Q: The target is NADH-ubiquinone oxidoreductase chain C from Dehalococcoides.

Target sequence: MTAVLDYPQLKAALSKELPGIEIQADGSFLLVSPEDMHKVCERLTSLPSIQMDYLTNLTAADYSEYIEIIFHLNSITHNTSATVKTRLTDKKNPKMASVVDIWRGAELQEREIYDLFGVFFENHIGLKRIFLWEGFEGYPLRKDFVNGH

Starting minibinder: MSEDEKIEKKLLAGKPIESLEEVEKLIEFIESLGFNSDNLDQQLIFGLKNVRNLYLMKKRVKDEEDKKLVDEDLEEAKEFFHKVSDLIEKRNQ

Predicted complex (target, then binder):
Amino acid sequence: MTAVLDYPQLKAALSKELPGIEIQADGSFLLVSPEDMHKVCERLTSLPSIQMDYLTNLTAADYSEYIEIIFHLNSITHNTSATVKTRLTDKKNPKMASVVDIWRGAELQEREIYDLFGVFFENHIGLKRIFLWEGFEGYPLRKDFVNGH
Amino acid sequence: MSEDEKIEKKLLAGKPIESLEEVEKLIEFIESLGFNSDNLDQQLIFGLKNVRNLYLMKKRVKDEEDKKLVDEDLEEAKEFFHKVSDLIEKRNQ
């Protein structure tokens, strides 16, 4: 039986490797700032004791104060999973670094989030709408979306 | 064998996922069992949800190059599901 992941232990392992990066552990997820998220994701994959080698799902949720980006990560080697979140507080220009260089599976999911929420993923070499046409105005899963006026 | 054990063994046997309808039935079934607290069961349900999302994306994508990318990701998601299903099968042996 695979043990439930202990987020305080995961935080401690990451913090040892990433001094100066704030990582918050809430019993069901890690919270990391957008500017530190790419470096944390690199260590989540590269540290032998962690090895989050598969991105199962990348999603977003629009809240009043921020857009939350949610990473569901898995390690086949260790039979572990983790939820890692970041919060984009600049809802006028929500952005973060792409993680496609870490998990190829993020490519289409980042495009989906861009298309529907308007989050810009820096360094994504193919970032464009995937469902809506290029001339569509707005982002339909944002709470402030106004359909056609 | 109980009905719950029959359903669990079916999922663990890694039965091929061949349609959106099939993956939706599997998700509904797993969620009805209440196994979400075990980390391996969470990997299974998230893996199935990823497969479902890729089928849904495939239905909506217009560009042929994008359809090819979705198909590649869909195959990888199915491979992940089968790896987790194999691990669950071994857990129960």

A: All structures and outcomes here are computed, so stronger and weaker refer to predictions rather than measured affinities.

Q: What does N50E do in the binder's third helix?

A: Predicted affinity rises, and this candidate becomes the parent. Glutamate keeps asparagine's hydrogen bond to target Y54 and its contact with T56. It gives up a bond to the T56 backbone but now lies against Y54, while binder F80 also reaches T56. A closer fit around these two target residues may explain the gain.

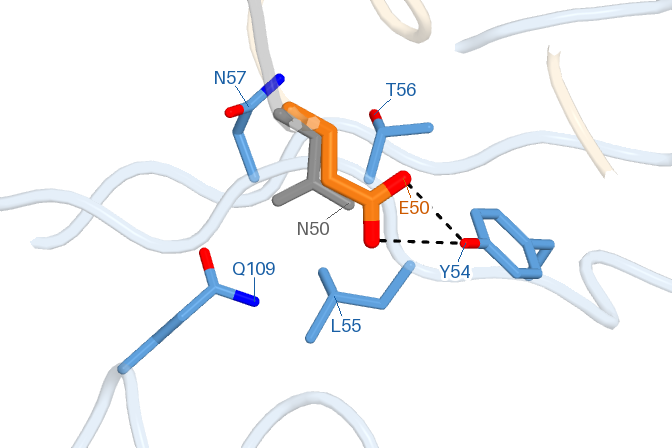
N50E near target Y54 and T56, with the old side chain gray, the new one orange and target residues blue. Here and below, any dashes link polar atoms that lie close in one sampled model; only those that persist from model to model count as bonds in the text.

Q: How about E50R with D66A?

A: The modelled interaction gets weaker. Arginine leaves target Y54 and T56 for Q109 and a salt bridge with E112. In helix 4, alanine cannot keep aspartate's salt bridge to target R111. Either loss could outweigh the new pairing.

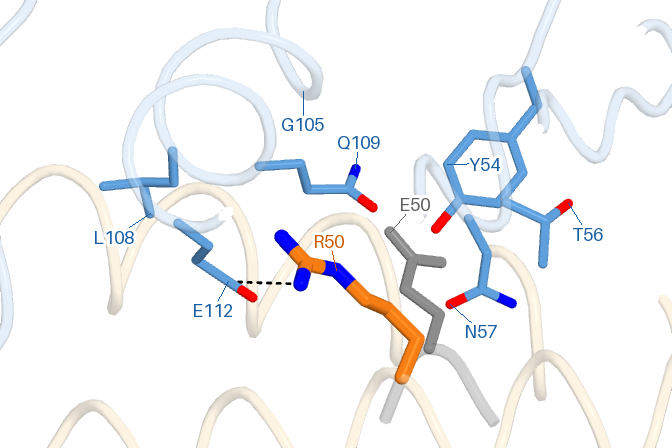
E50R with target Y54, T56, Q109 and E112.

Q: And F46T together with F80I?

A: Predicted binding is weaker. In helix 3, threonine keeps target T56 but loses H72 and S81. In helix 4, F80 spans target Y54, T56, N74 and I76, whereas isoleucine reaches only Y54. Binder E50 also loses Y54. The smaller side chains probably cover this surface less well.

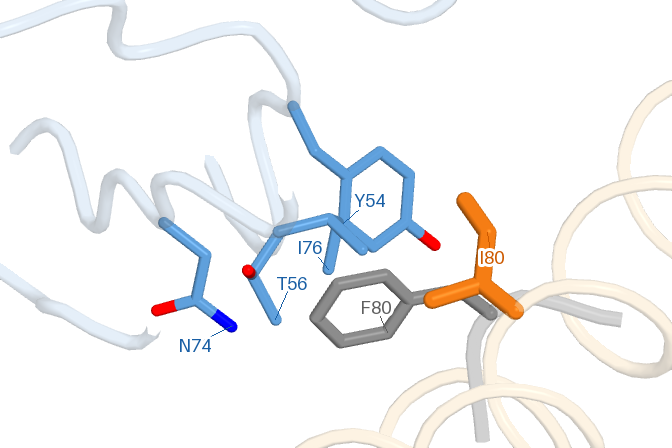
F80I beside target Y54, T56, N74 and I76.

Q: What happens with V70L and F80R, both in helix 4?

A: Predicted affinity falls sharply. Leucine meets target L108 just as valine does, while arginine keeps target Y54 and I76 but loses T56 and N74. A charge replacing a well-seated ring is the likelier cause, though the substitutions are not separated.

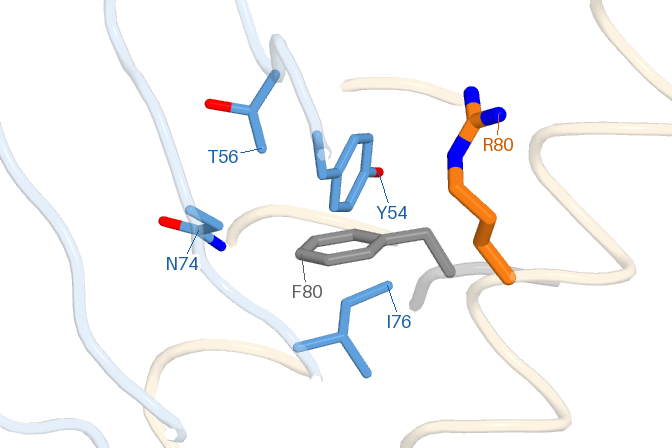
F80R among target Y54, T56, N74 and I76.

Q: Does the charge reversal E79K matter?

A: Predicted affinity is about the same, so the parent stays. Neither side chain at this helix 4 position holds a lasting contact with the target. Binder E76 loses its salt bridge to target R104, apparently at little cost.

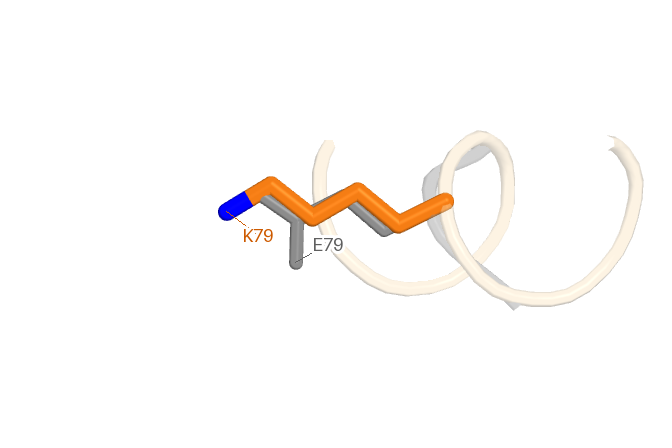
E79K, with no target residue near enough to draw.

Q: What about N39S plus A77F?

A: The modelled interaction gets much weaker. From a binder loop, N39 hydrogen-bonds to target S81 and the A3 backbone and touches V4 and T80; serine only rests against T2. In helix 4, alanine grazes target Y54, whereas phenylalanine finds no stable partner, and binder E50 loses Y54. Both lost loop bonds and added bulk could contribute.

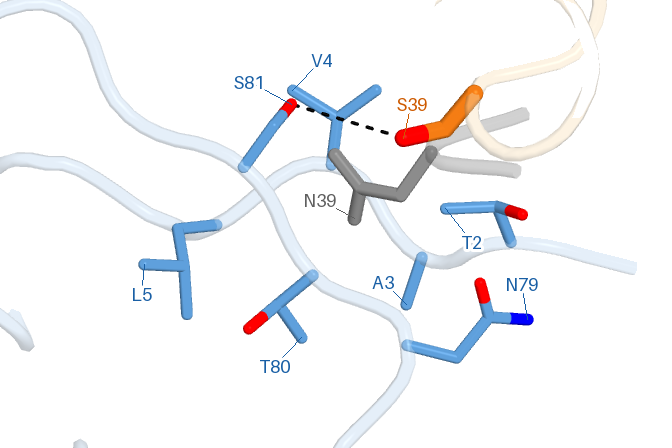
N39S near target T2, A3, V4, T80 and S81.

Q: How does the candidate with Q43N and F46D fare?

A: Predicted binding is stronger, and both helix 3 substitutions join N50E in the parent. Where glutamine simply touches target N74, asparagine hydrogen-bonds to it and to the S75 backbone, and its own backbone bonds to target T2. Aspartate gives up the ring's contacts with target H72 and S81, keeps T56 and also bonds to N74. Binder D41 gains bonds to target T2, while binder N39 releases T80 and S81. Short polar side chains seem to suit the N74 amide, but the credit belongs to the pair.

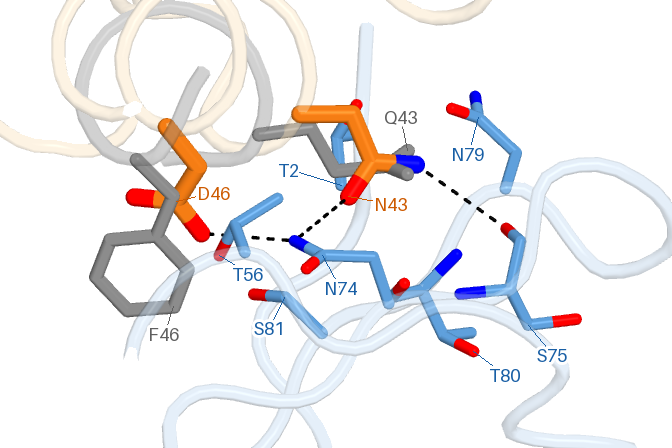
Q43N and F46D with target T2, T56, N74 and S75.

Q: What does N39P do to this parent?

A: Predicted affinity is essentially unchanged, and proline is not kept. N39 now only brushes target M1, and proline has no persistent contact. Binder D41 loses its bonds to target T2, which suggests they are dispensable.

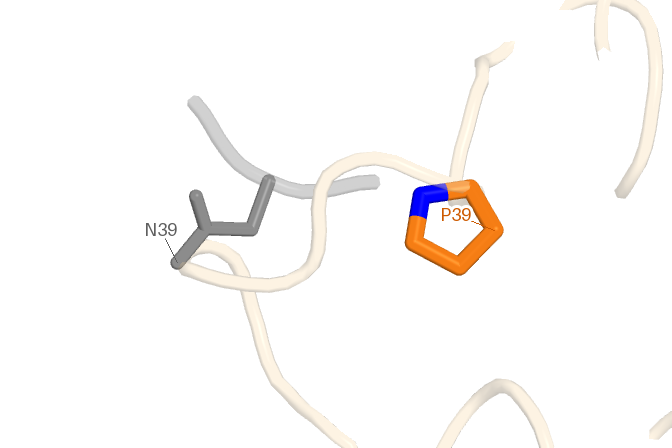
N39P, with the old binder laid onto the new pose and no target residue close enough to draw.

Q: And E50Q combined with V84L?

A: This pair is expected to hurt. Glutamine makes the same contacts with target Y54 and T56 as glutamate. In helix 4, leucine reaches target I76 where valine has no regular partner, and binder R91 slips off target M1. These contacts do not readily explain the drop; the negative charge at binder position 50 may matter.

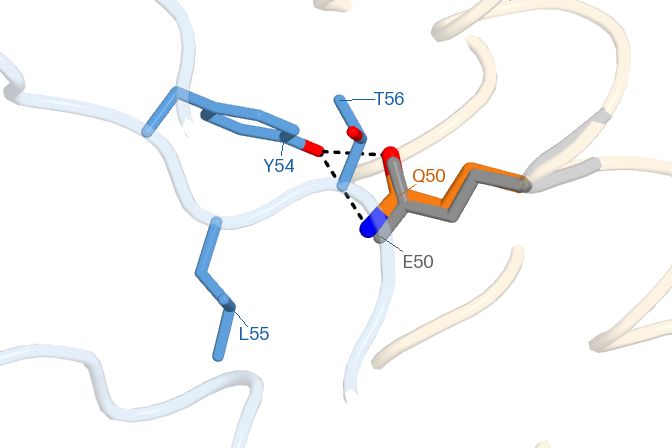
E50Q beside target Y54, L55 and T56.

Q: What comes of shortening a helix 4 side chain with E76D?

A: The modelled interaction holds level, and the parent keeps E76. Either acid forms the salt bridge to target R104, so length seems unimportant here.

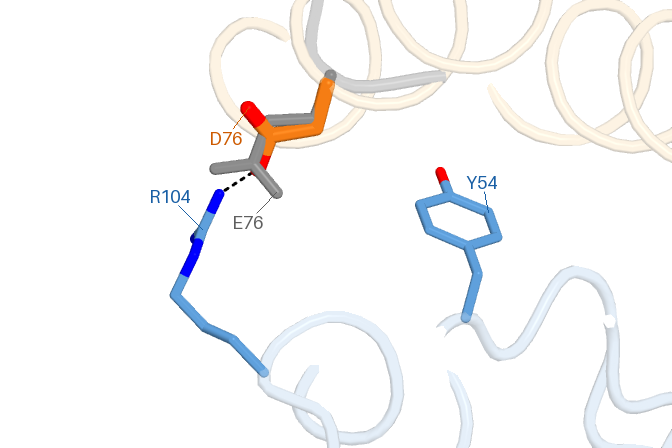
E76D with target R104 and Y54.

Q: How about V61L and V70Y?

A: Predicted affinity is far lower. In the parent, loop residue V61 sits against target I130 and F131, and binder V70 against L108. The candidate cannot be placed reliably on the target, so its contacts are unknown. Larger side chains might crowd this hydrophobic patch.

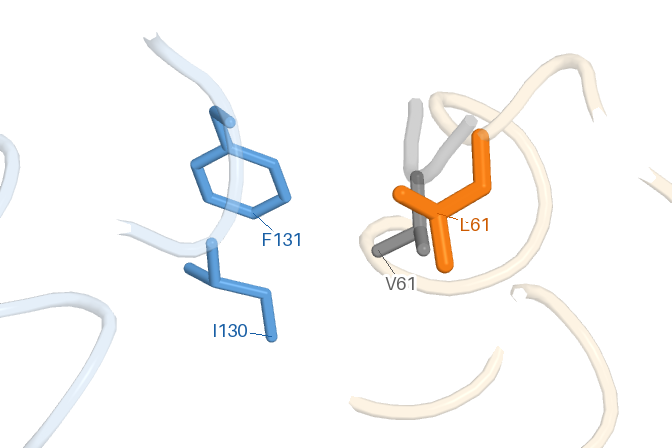
V61L laid onto the parent's pose, near target I130 and F131.

Q: What about L40S with A77Y?

A: Predicted binding is weaker. Binder loop position 40 only skims the target's N-terminus either way. Tyrosine reaches much further than alanine, bonding to the target L55 backbone and touching T56 and G105. However, binder E50 loses target Y54, and binder M57 loses E112. As with A77F, a large ring may disturb E50, though neither appears alone.

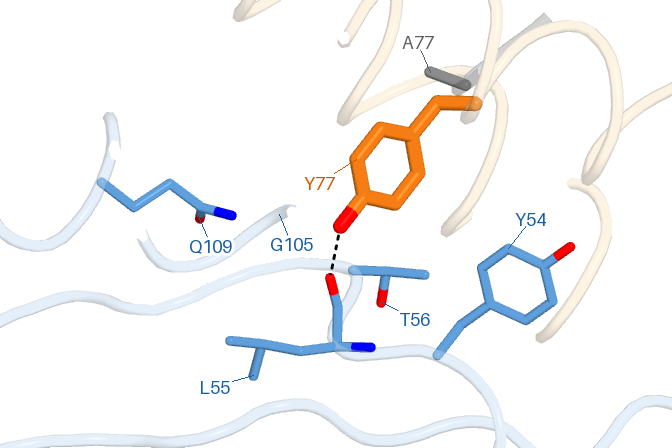
A77Y among target Y54, L55, T56 and G105.

Q: And F80M by itself?

A: Predicted affinity falls. Methionine retains target Y54 and I76 but misses T56 and N74. Hydrophobicity alone seems insufficient: the broad, flat ring covers a surface that methionine, isoleucine and arginine each cover only partly.

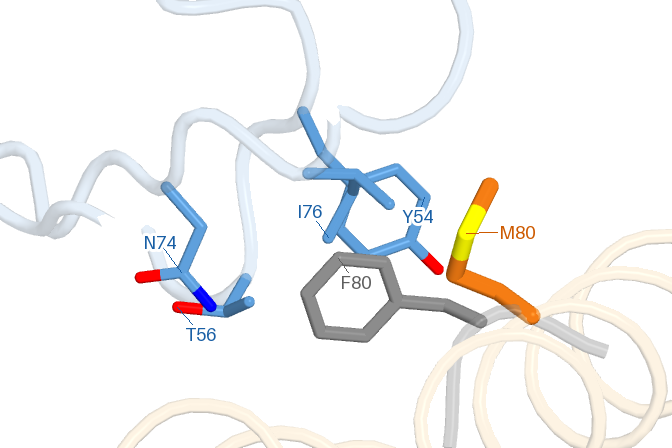
F80M next to target Y54, T56, N74 and I76.

Q: What does Q42K do in helix 3?

A: Predicted binding stays much the same, and the parent is retained. Both side chains lean on target T2, and the added charge finds no salt bridge. Binder R91 loses target M1 without evident penalty.

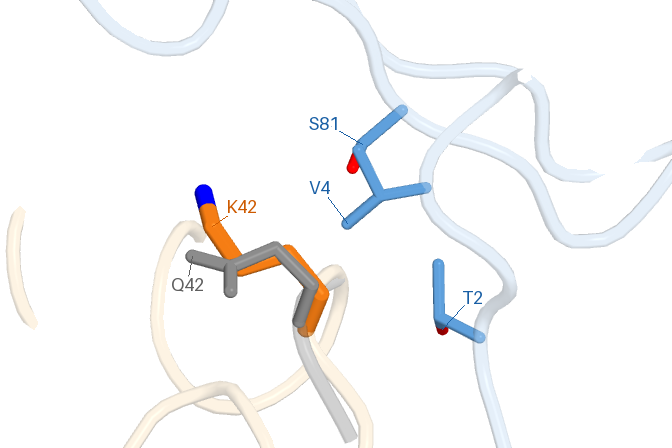
Q42K near target T2, V4 and S81.

Q: How does N39D fare alongside the reversion D46F?

A: The modelled interaction gets weaker. D39 gains contacts with target A3 and T80 and a bond to the L5 backbone. Phenylalanine touches target T56 and S81 but cannot hydrogen-bond to N74. Binder D41 also loses target T2, but that is tolerated with N39P, so the missing N74 bond is a more plausible cause.

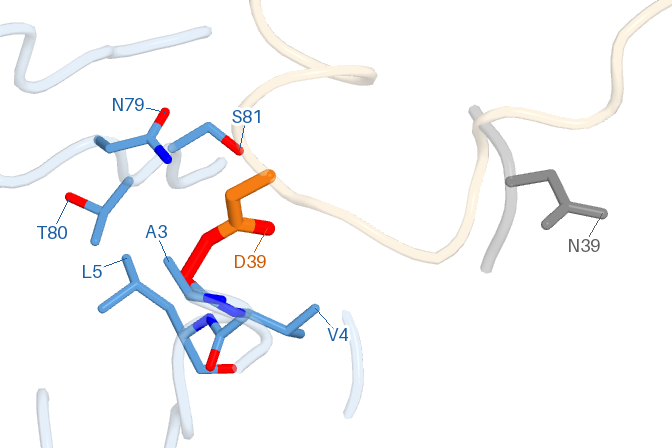
N39D, with the old binder laid onto the new pose, near target A3, L5 and T80.

Q: Which design is best overall?

A: The one carrying Q43N, F46D and N50E. Its predicted affinity is far higher than the starting design's, and its interface is modelled with confidence.

Final sequence: MSEDEKIEKKLLAGKPIESLEEVEKLIEFIESLGFNSDNLDQNLIDGLKEVRNLYLMKKRVKDEEDKKLVDEDLEEAKEFFHKVSDLIEKRNQ

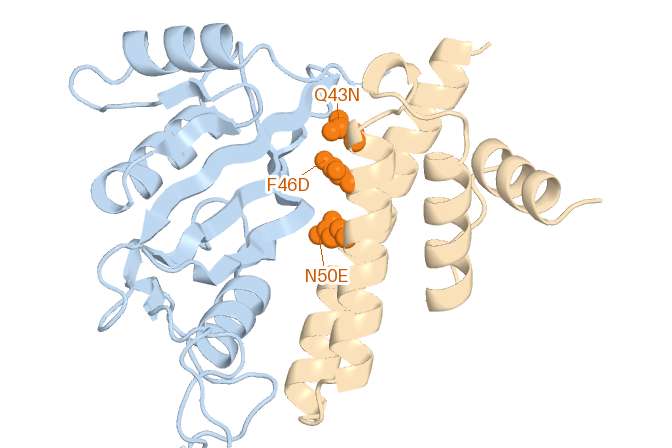
The final complex, with the target pale blue, the binder pale orange and Q43N, F46D and N50E as orange spheres.

Q: What does this target want from a binder?

A: The predictions favor polar side chains on helix 3 facing the target's strands: binder N43 and D46 together bonding to target N74, and binder E50 bonding to target Y54. Alongside them, they favor phenylalanine at binder position 80, spanning target Y54, T56, N74 and I76.

The best model also keeps hydrophobic binder residues M57, V61, L69 and V70 against the patch formed by target L108, I130 and F131. Binder acids D66 and E76 pair with target R111 and R104, although the R104 bridge seems optional. Binder positions 42 and 79 tolerate lysine.

The predictions argue against replacing F80. With less certainty, because these substitutions come in pairs, they also disfavor removing the acids at binder positions 46, 50 and 66, placing aromatic rings at 77, and enlarging 61 and 70 together. New contacts elsewhere are not expected to help much if they cost those at target Y54 and N74.